Scientist: A methionine at the very start of the target chain forms part of this binding site. The target is the arsenic resistance N-acetyltransferase ArsN2 from an unclassified Caballeronia, and the binder is a nanobody.

The target sequence is: MLICGAQSADLAQIKALLNENDLPTTDITAQHLGRFLVVRNPQDTIIACVGLERFSDGALLRSLVVAESDRHAGLGRTLLSEAEHAASIDGCTQIWLLTTTAPDFFQRRGYQPIDRSSVPDDVRKSREFSLLCPASATCLHKRLTVICLSERGSP

The starting nanobody is: QVQLVESGGGSVQAGGSLRLSCAASGQTLSIKALGWFRQAPGKEREGVAALYLFGHKEYYADSVKGRFTVSLDNAKNTVYLQMNSLKPEDTALYYCAADDSPKRIGIDPEAFDYWGQGTQVTVSA

This is the structural model for those sequences.
Amino acid sequence: MLICGAQSADLAQIKALLNENDLPTTDITAQHLGRFLVVRNPQDTIIACVGLERFSDGALLRSLVVAESDRHAGLGRTLLSEAEHAASIDGCTQIWLLTTTAPDFFQRRGYQPIDRSSVPDDVRKSREFSLLCPASATCLHKRLTVICLSERGSP
Amino acid sequence: QVQLVESGGGSVQAGGSLRLSCAASGQTLSIKALGWFRQAPGKEREGVAALYLFGHKEYYADSVKGRFTVSLDNAKNTVYLQMNSLKPEDTALYYCAADDSPKRIGIDPEAFDYWGQGTQVTVSA
């Protein structure tokens, strides 16, 4: 299995996976998929995904899900780590997220609770932050090391 | 650990086509880029094409641009190199490579950590 960027044709499968796991889907468009990662099984079915929304100096991590039948062998941990790596390459210095059900999972991976009022205004005004997640969701934050890619490679 | 196995090499007349395959196994979830490289006799290994999985970004050497296409079959953990309009100067041993910790973007051989054994491509005039 590989972790790959989502394509616009993946929209329906991603929404289905999120709906089956009680995660918000109403704001997700084909444009959002440019910052989604997916994992497919050998039958070409999407079994896990994670999304990022980019803001001035960081990203909002969202829509991290692994299909219930495939929750084993640390796939969620690996997918989170790959999303963090992608954010670091994109120049993000930090990640925010909201979770109701999994605060311990993220805290074991270096995320810390923060007050929602300390989150930048552009992030707080996002649909995920302002409308879609319940007010009871825990707000978590992690600082990232920015990865500066070498100019020696030839694009 | 990542293991890479190339196939699809062979002999072809100039102007012909070949498709190379590279099957990845092992810790494949860590792969962020897959690339194709080649080494002709008496020359250094050079980059041919690379695919970055997270943005679907493709990189090509100028000498192959428009003739070669890299692609991925996610379900099979397999990257392909479609080679069209082949020329005698494309004759080389072709390698698949993977990068699990990109510090550089592109087709520089030094950027890739895991390597296959290679498959021979020979193009007759």
């Amino acid at each position: 299995m590989l972790i790959c960027g989502a394509q616009s044709a993946d929209l329906a499968q991603i929404k289905a996976l999120l709906n089956e796991n009680d995660l918000p889907t109403t704001d997700i468009t084909a444009q959002h998929l440019g910052r989604f990662l997916v994992v497919r099984n050998p039958q070409d079915t999407i079994i896990a995904c994670v999304g990022l929304e980019r803001f001035s100096d960081g990203a909002l991590l969202r829509s991290l899900v692994v299909a219930e039948s495939d929750r084993h062998a640390g796939l969620g941990r690996t997918l989170l780590s790959e999303a963090e790596h992608a954010a670091s390459i994109d120049g993000c210095t930090q990640i925010w997220l909201l979770t109701t059900t999994a605060p311990d999972f993220f805290q074991r991976r270096g995320y810390q609770p923060i007050d929602r009022s300390s989150v930048p205004d552009d992030v707080r005004k996002s649909r995920e932050f302002s409308l879609l997640c319940p007010a009871s969701a825990t707000c978590l934050h992690k600082r990232l090391t920015v990865i500066c890619l070498s100019e020696r490679g030839s694009p | 650990q990542v293991q890479l196995v190339e196939s699809g090499g062979g002999s072809v007349q100039a102007g012909g086509s070949l498709r190379l395959s590279c099957a990845a196994s092992g810790q494949t979830l860590s792969i962020k880029a897959l690339g194709w490289f080649r080494q002709a006799p008496g020359k250094e290994r050079e980059g041919v094409a690379a695919l970055y999985l997270f943005g679907h970004k493709e990189y090509y050497a100028d000498s192959v641009k428009g003739r070669f296409t890299v692609s991925l079959d996610n379900a099979k953990n397999t990257v392909y190199l479609q080679m069209n309009s082949l020329k005698p100067e494309d004759t080389a041993l072709y390698y698949c490579a993977a990068d699990d910790s990109p510090k550089r973007i592109g087709i520089d051989p030094e950027a890739f950590d895991y390597w296959g054994q290679g498959t021979q491509v020979t193009v007759s005039a």

How do they meet?

Colleague: In the model, the nanobody's CDR1 lies against that methionine, target M1, and a nearby helix. CDR2 follows the target's next few residues, while CDR3 reaches its C-terminal tail. Numbering is sequential along each chain, with no antibody scheme. The structures, and every verdict on whether a substitution helps, harms or maintains binding, are computed rather than measured.

Scientist: What does Y59P do in the binder's CDR2?

Colleague: It is far inferior to the starting design by the score. The tyrosine rests against target P155, whereas the proline candidate has no reliably predicted pose. Proline removes the aromatic ring and restricts the backbone, and either could be responsible.

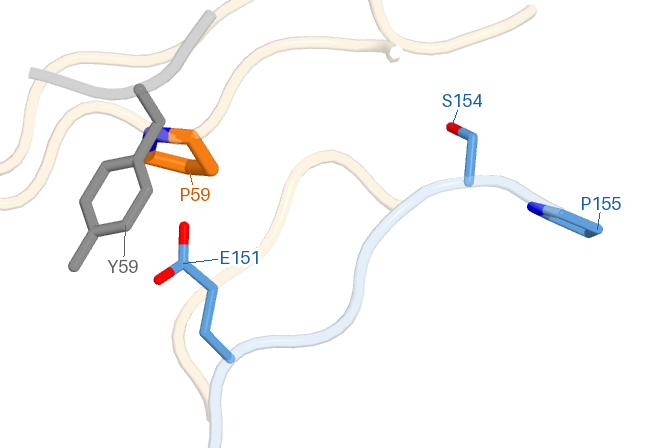
Y59P with target E151, S154 and P155, showing the old side chain in gray, the new one in orange and target residues in blue. Throughout, dashed lines are the polar contacts of just the one model drawn; only those that persist from model to model count as bonds in the text.

Scientist: And Y59F at the same position?

Colleague: That candidate is inferior, though less severely. Phenylalanine keeps target P155 and adds L149 and S154. Other contacts rearrange: binder Y60 gains a backbone hydrogen bond with target S154, for instance, while binder A75 leaves target P42. The tyrosine hydroxyl may matter, but the contacts do not show why.

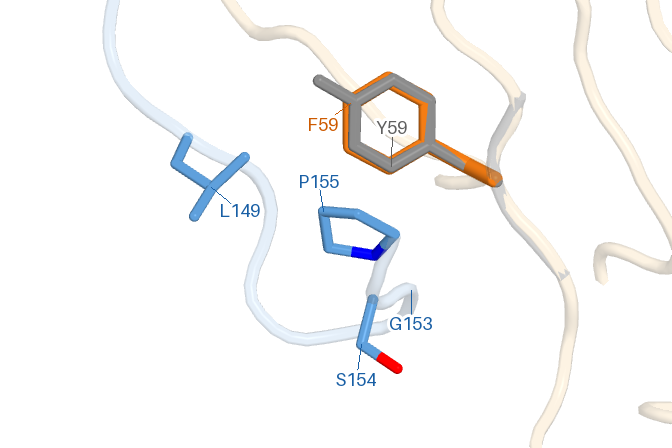
Y59F, with the old binder laid onto the new pose, beside target L149, G153, S154 and P155.

Scientist: How does G106S fare in CDR3?

Colleague: The score is about level. Glycine only grazes target S154, and serine finds no lasting partner, so the added hydroxyl appears to offer nothing. The starting design remains the current lead.

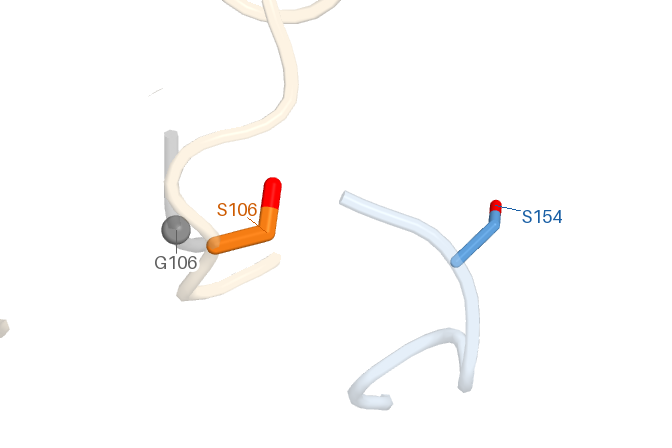
G106S shown with target S154.

Scientist: What about L53V in CDR2?

Colleague: By the score, it is far inferior. Leucine sits against target L2 and C4 and makes a backbone hydrogen bond with target G5. With valine, the complex cannot be placed with confidence. A shorter side chain that branches next to the backbone may fail to support that combination of packing and hydrogen bonding.

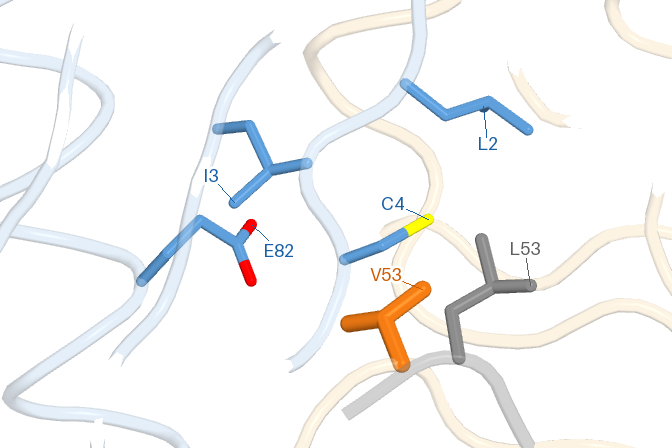
L53V among target L2, I3, C4 and E82.

Scientist: Next door, what comes of F54E?

Colleague: It roughly ties with the current lead and is not kept. Phenylalanine touches target I3, L37, E82 and A86. Glutamate retains L37 and A86 and adds a backbone hydrogen bond with target G5, while binder I105 picks up target E151. These gains may offset the lost ring.

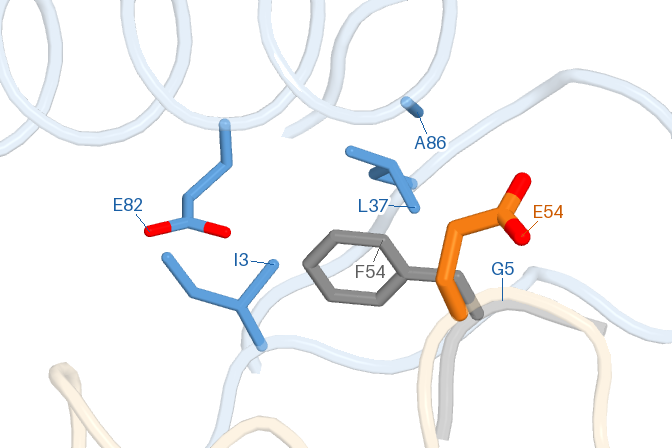
F54E with target I3, G5, L37, E82 and A86.

Scientist: In CDR1, how does L29Y compare?

Colleague: It is far inferior by the score. Leucine nestles among target M1, L2, I3, L75 and T78, a largely nonpolar patch where the N-terminus meets a helix. Tyrosine yields no trustworthy pose, plausibly because it is too bulky for that space.

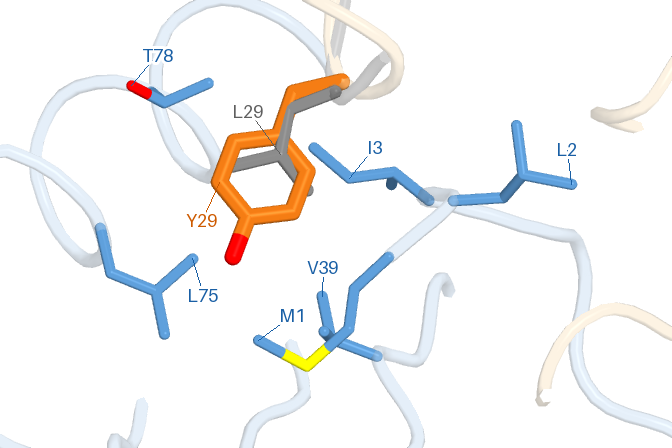
L29Y amid target M1, L2, I3, V39, L75 and T78.

Scientist: And T28P, one position earlier?

Colleague: The score rates it far inferior. Threonine forms a hydrogen bond to the backbone of target M1, and with proline the docking becomes uncertain. Proline cannot donate a hydrogen bond and may also bend CDR1 unfavorably.

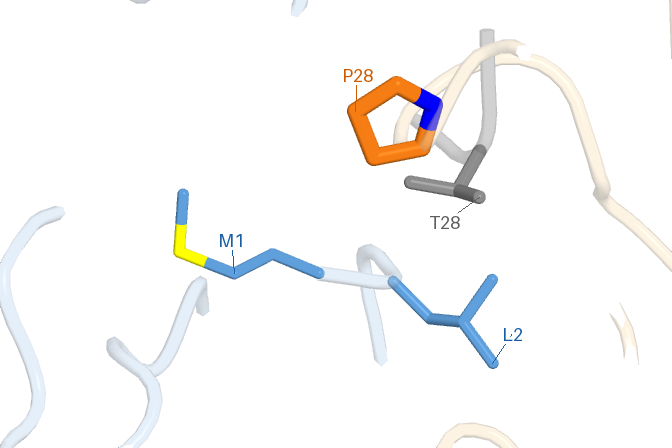
T28P beside target M1 and L2.

Scientist: What happens with K103L in CDR3?

Colleague: This candidate is far inferior to the current lead. The lysine's backbone pairs with that of target S150, while leucine leaves the pose unresolved. Leucine could in principle make the same hydrogen bond, so that contact alone does not explain the drop.

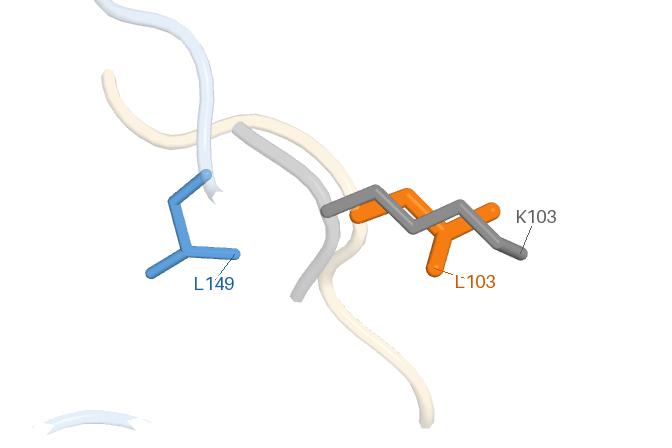
K103L shown with target L149.

Scientist: Back in CDR2, what does F54P give?

Colleague: A far inferior score. No dependable arrangement replaces the phenylalanine's packing against target I3, L37, E82 and A86. Since glutamate is tolerated here, the likelier problem is proline's effect on the backbone, right beside the hydrogen bond from binder L53 to target G5.

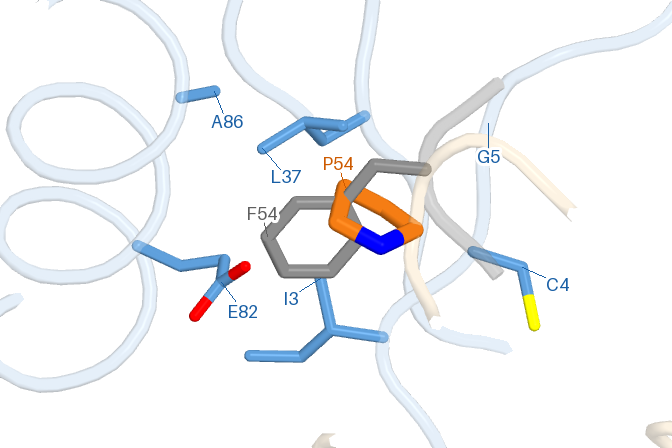
F54P with target I3, C4, G5, L37, E82 and A86.

Scientist: How about L29K in CDR1?

Colleague: It comes out far inferior, with no convincing pose. Lysine would bring a charge into the patch that leucine fills between target M1, L2, I3, L75 and T78. Together with the tyrosine result, this suggests a preference for a nonpolar side chain of moderate size.

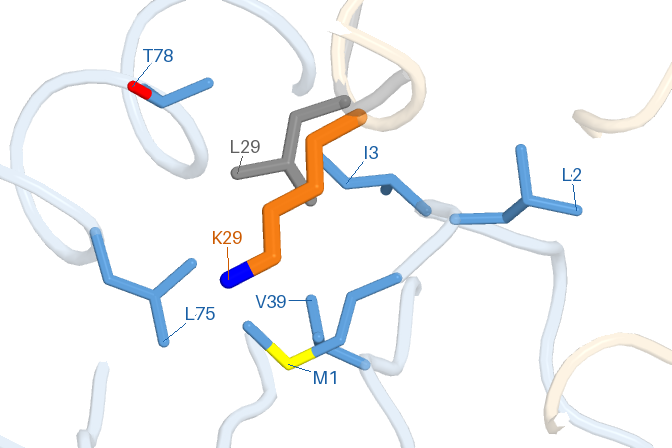
L29K, with the variant laid onto the earlier design's pose, among target M1, L2, I3, V39, L75 and T78.

Scientist: What does I105V do in CDR3?

Colleague: It is superior by the score and becomes the current lead, so I105V is carried forward. Isoleucine and valine both lean on target L149, a natural partner for a branched hydrophobic side chain. Valine is one carbon smaller, but the unchanged contact leaves the gain unexplained.

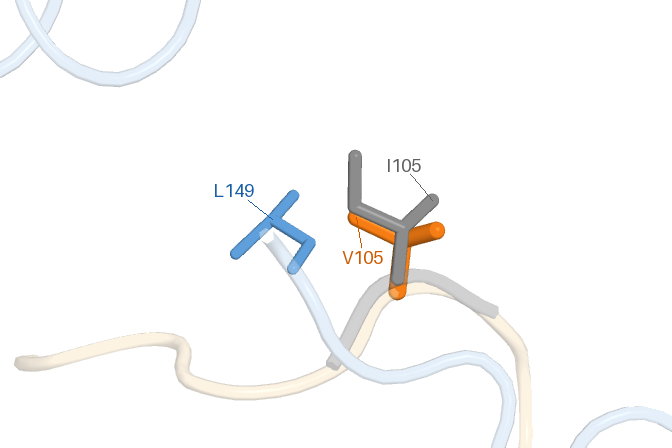
I105V beside target L149.

Scientist: On that background, how does H56N fare in CDR2?

Colleague: It is far inferior. Histidine hydrogen bonds to the backbone of target G5 and lies against G5 and Q7, whereas asparagine merely brushes target G5 and A6. Binder F54 also loses target I3, and new contacts from binder L53, P102 and V105 do not make up the difference. Asparagine probably lacks the reach and flat surface that the ring provides.

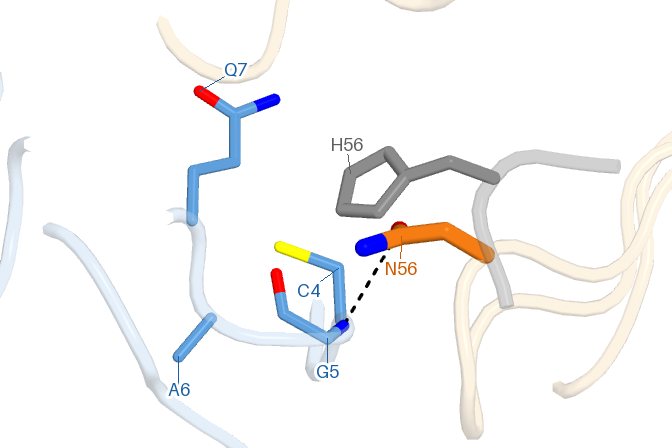
H56N with target C4, G5, A6 and Q7.

Scientist: And K103S in CDR3?

Colleague: By the score, that is inferior to the current lead. The backbone hydrogen bond with target S150 disappears, and serine only skims target C148 and L149. Given the leucine result too, lysine may help this version of the loop align with the target's tail.

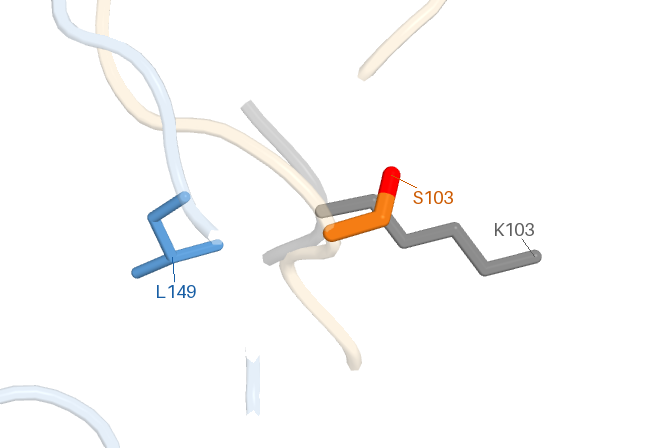
K103S shown with target L149.

Scientist: What is the verdict on F54A in CDR2?

Colleague: Essentially no change, and phenylalanine stays. Alanine gives up the ring's packing but, like glutamate, forms a backbone hydrogen bond with target G5. Binder P102 also gains contact with target H85. Across the three substitutions at this position, a suitable backbone seems more important than a large side chain.

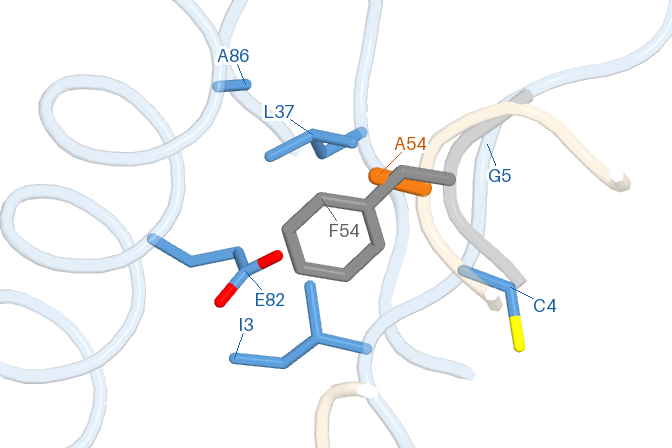
F54A among target I3, C4, G5, L37, E82 and A86.

Scientist: What about its neighbor, with G55N?

Colleague: That candidate is superior by the score, and G55N joins I105V in the current lead. Neither glycine nor asparagine touches the target consistently. Elsewhere, binder Y60 and K65 gain hydrogen bonds with target S154, and binder F54 trades target I3, L37 and E82 for I89. The benefit is probably indirect, perhaps through the shape of CDR2.

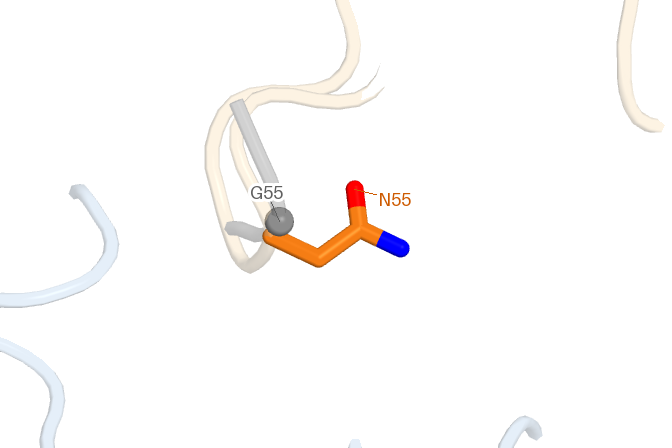
G55N, with no target residue close enough to be drawn.

Scientist: How does R104T compare in CDR3?

Colleague: It scores about the same and is not adopted. Arginine sits near the like charge of target R152, while threonine makes only glancing contact with target L149. Binder A75 gains target D44, but binder Y60 and K65 lose their hydrogen bonds with target S154. Those losses may cancel any relief from repulsion.

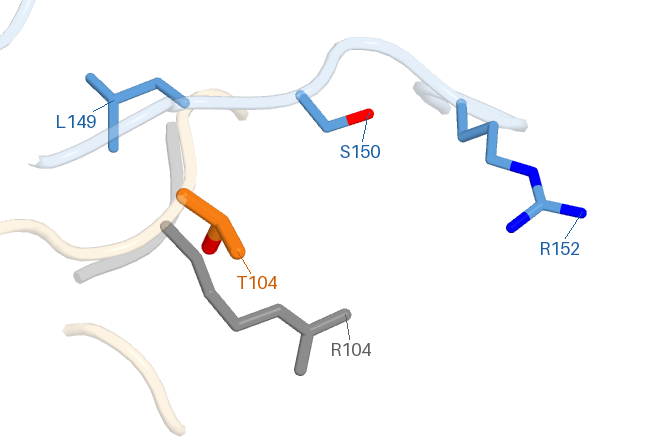
R104T with target L149, S150 and R152.

Scientist: And P102W in the same loop?

Colleague: The score rates it superior, so P102W enters the current lead. Proline rests on target H85, whereas tryptophan lies against target I89, a turn farther along the helix. The pose shifts: binder L29 gains target T78, and binder F54 returns from target I89 to I3 and L37. Binder K32 loses packing against target E82, and binder Y60 its hydrogen bond with target S154. A broad aromatic ring suits isoleucine, though the repositioning may also contribute.

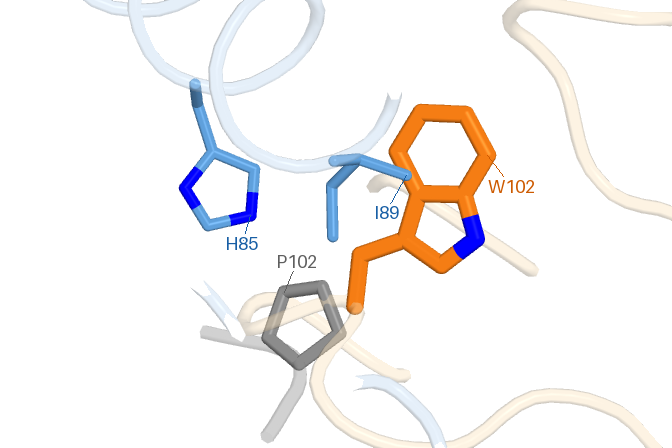
P102W beside target H85 and I89.

Scientist: With tryptophan next to it, what does K103S do now?

Colleague: It is about even with the current lead, which keeps its lysine. Here lysine has no persistent target contact, and serine just grazes target L149. The same substitution is inferior when there is a hydrogen bond with target S150 to lose, so its cost appears to depend on how the loop sits.

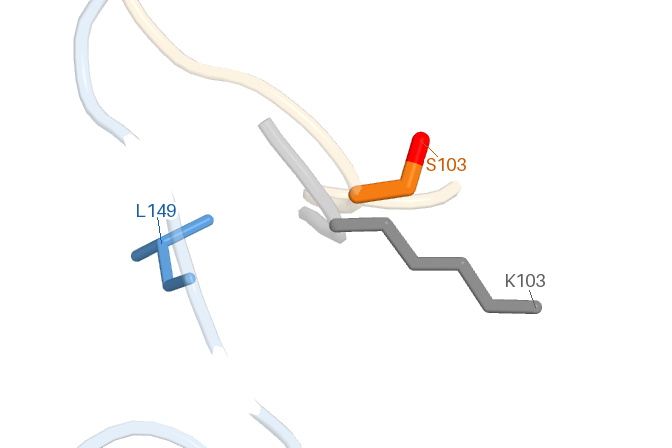
K103S beside target L149.

Scientist: Which design is best overall?

Colleague: The one carrying G55N, P102W and I105V. It is far superior to the start by the score, and its interface is predicted with confidence.

Its sequence is: QVQLVESGGGSVQAGGSLRLSCAASGQTLSIKALGWFRQAPGKEREGVAALYLFNHKEYYADSVKGRFTVSLDNAKNTVYLQMNSLKPEDTALYYCAADDSWKRVGIDPEAFDYWGQGTQVTVSA

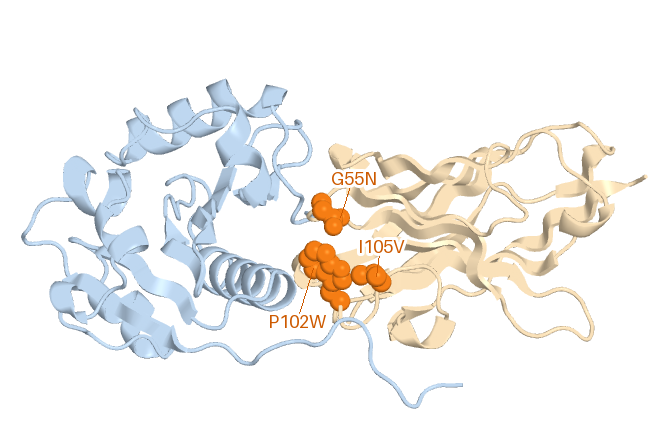
The whole final complex, with the target in pale blue, the binder in pale orange and the side chains that differ from the start as orange spheres.

Scientist: So what does this target want from a binder?

Colleague: The predictions favor a close fit along its N-terminus. That means a hydrogen-bonding threonine at binder position 28 for target M1, and leucine at 29 for the nonpolar patch beside it. In CDR2, they favor leucine at 53 against target L2 and C4, and histidine at 56 against target G5 and Q7. The binder's framework adds L72, N74 and A75, which touch target L2, R40 and P42 respectively.

Along the helix, the best model has a salt bridge from binder K32 to target E82 and a backbone hydrogen bond from binder S101 to target H85, though no substitution tests either. The predictions favor tryptophan at binder position 102 against target I89. They also prefer asparagine at 55, tyrosine at 59 and valine at 105, although none holds a steady target contact in the final model.

They disfavor proline at binder positions 28, 54 and 59, tyrosine or lysine at 29, and the smaller replacements tried at 53 and 56. Position 54 otherwise tolerates very different side chains despite its many contacts, while lysine at 103 is best kept wherever its backbone pairs with the target's tail.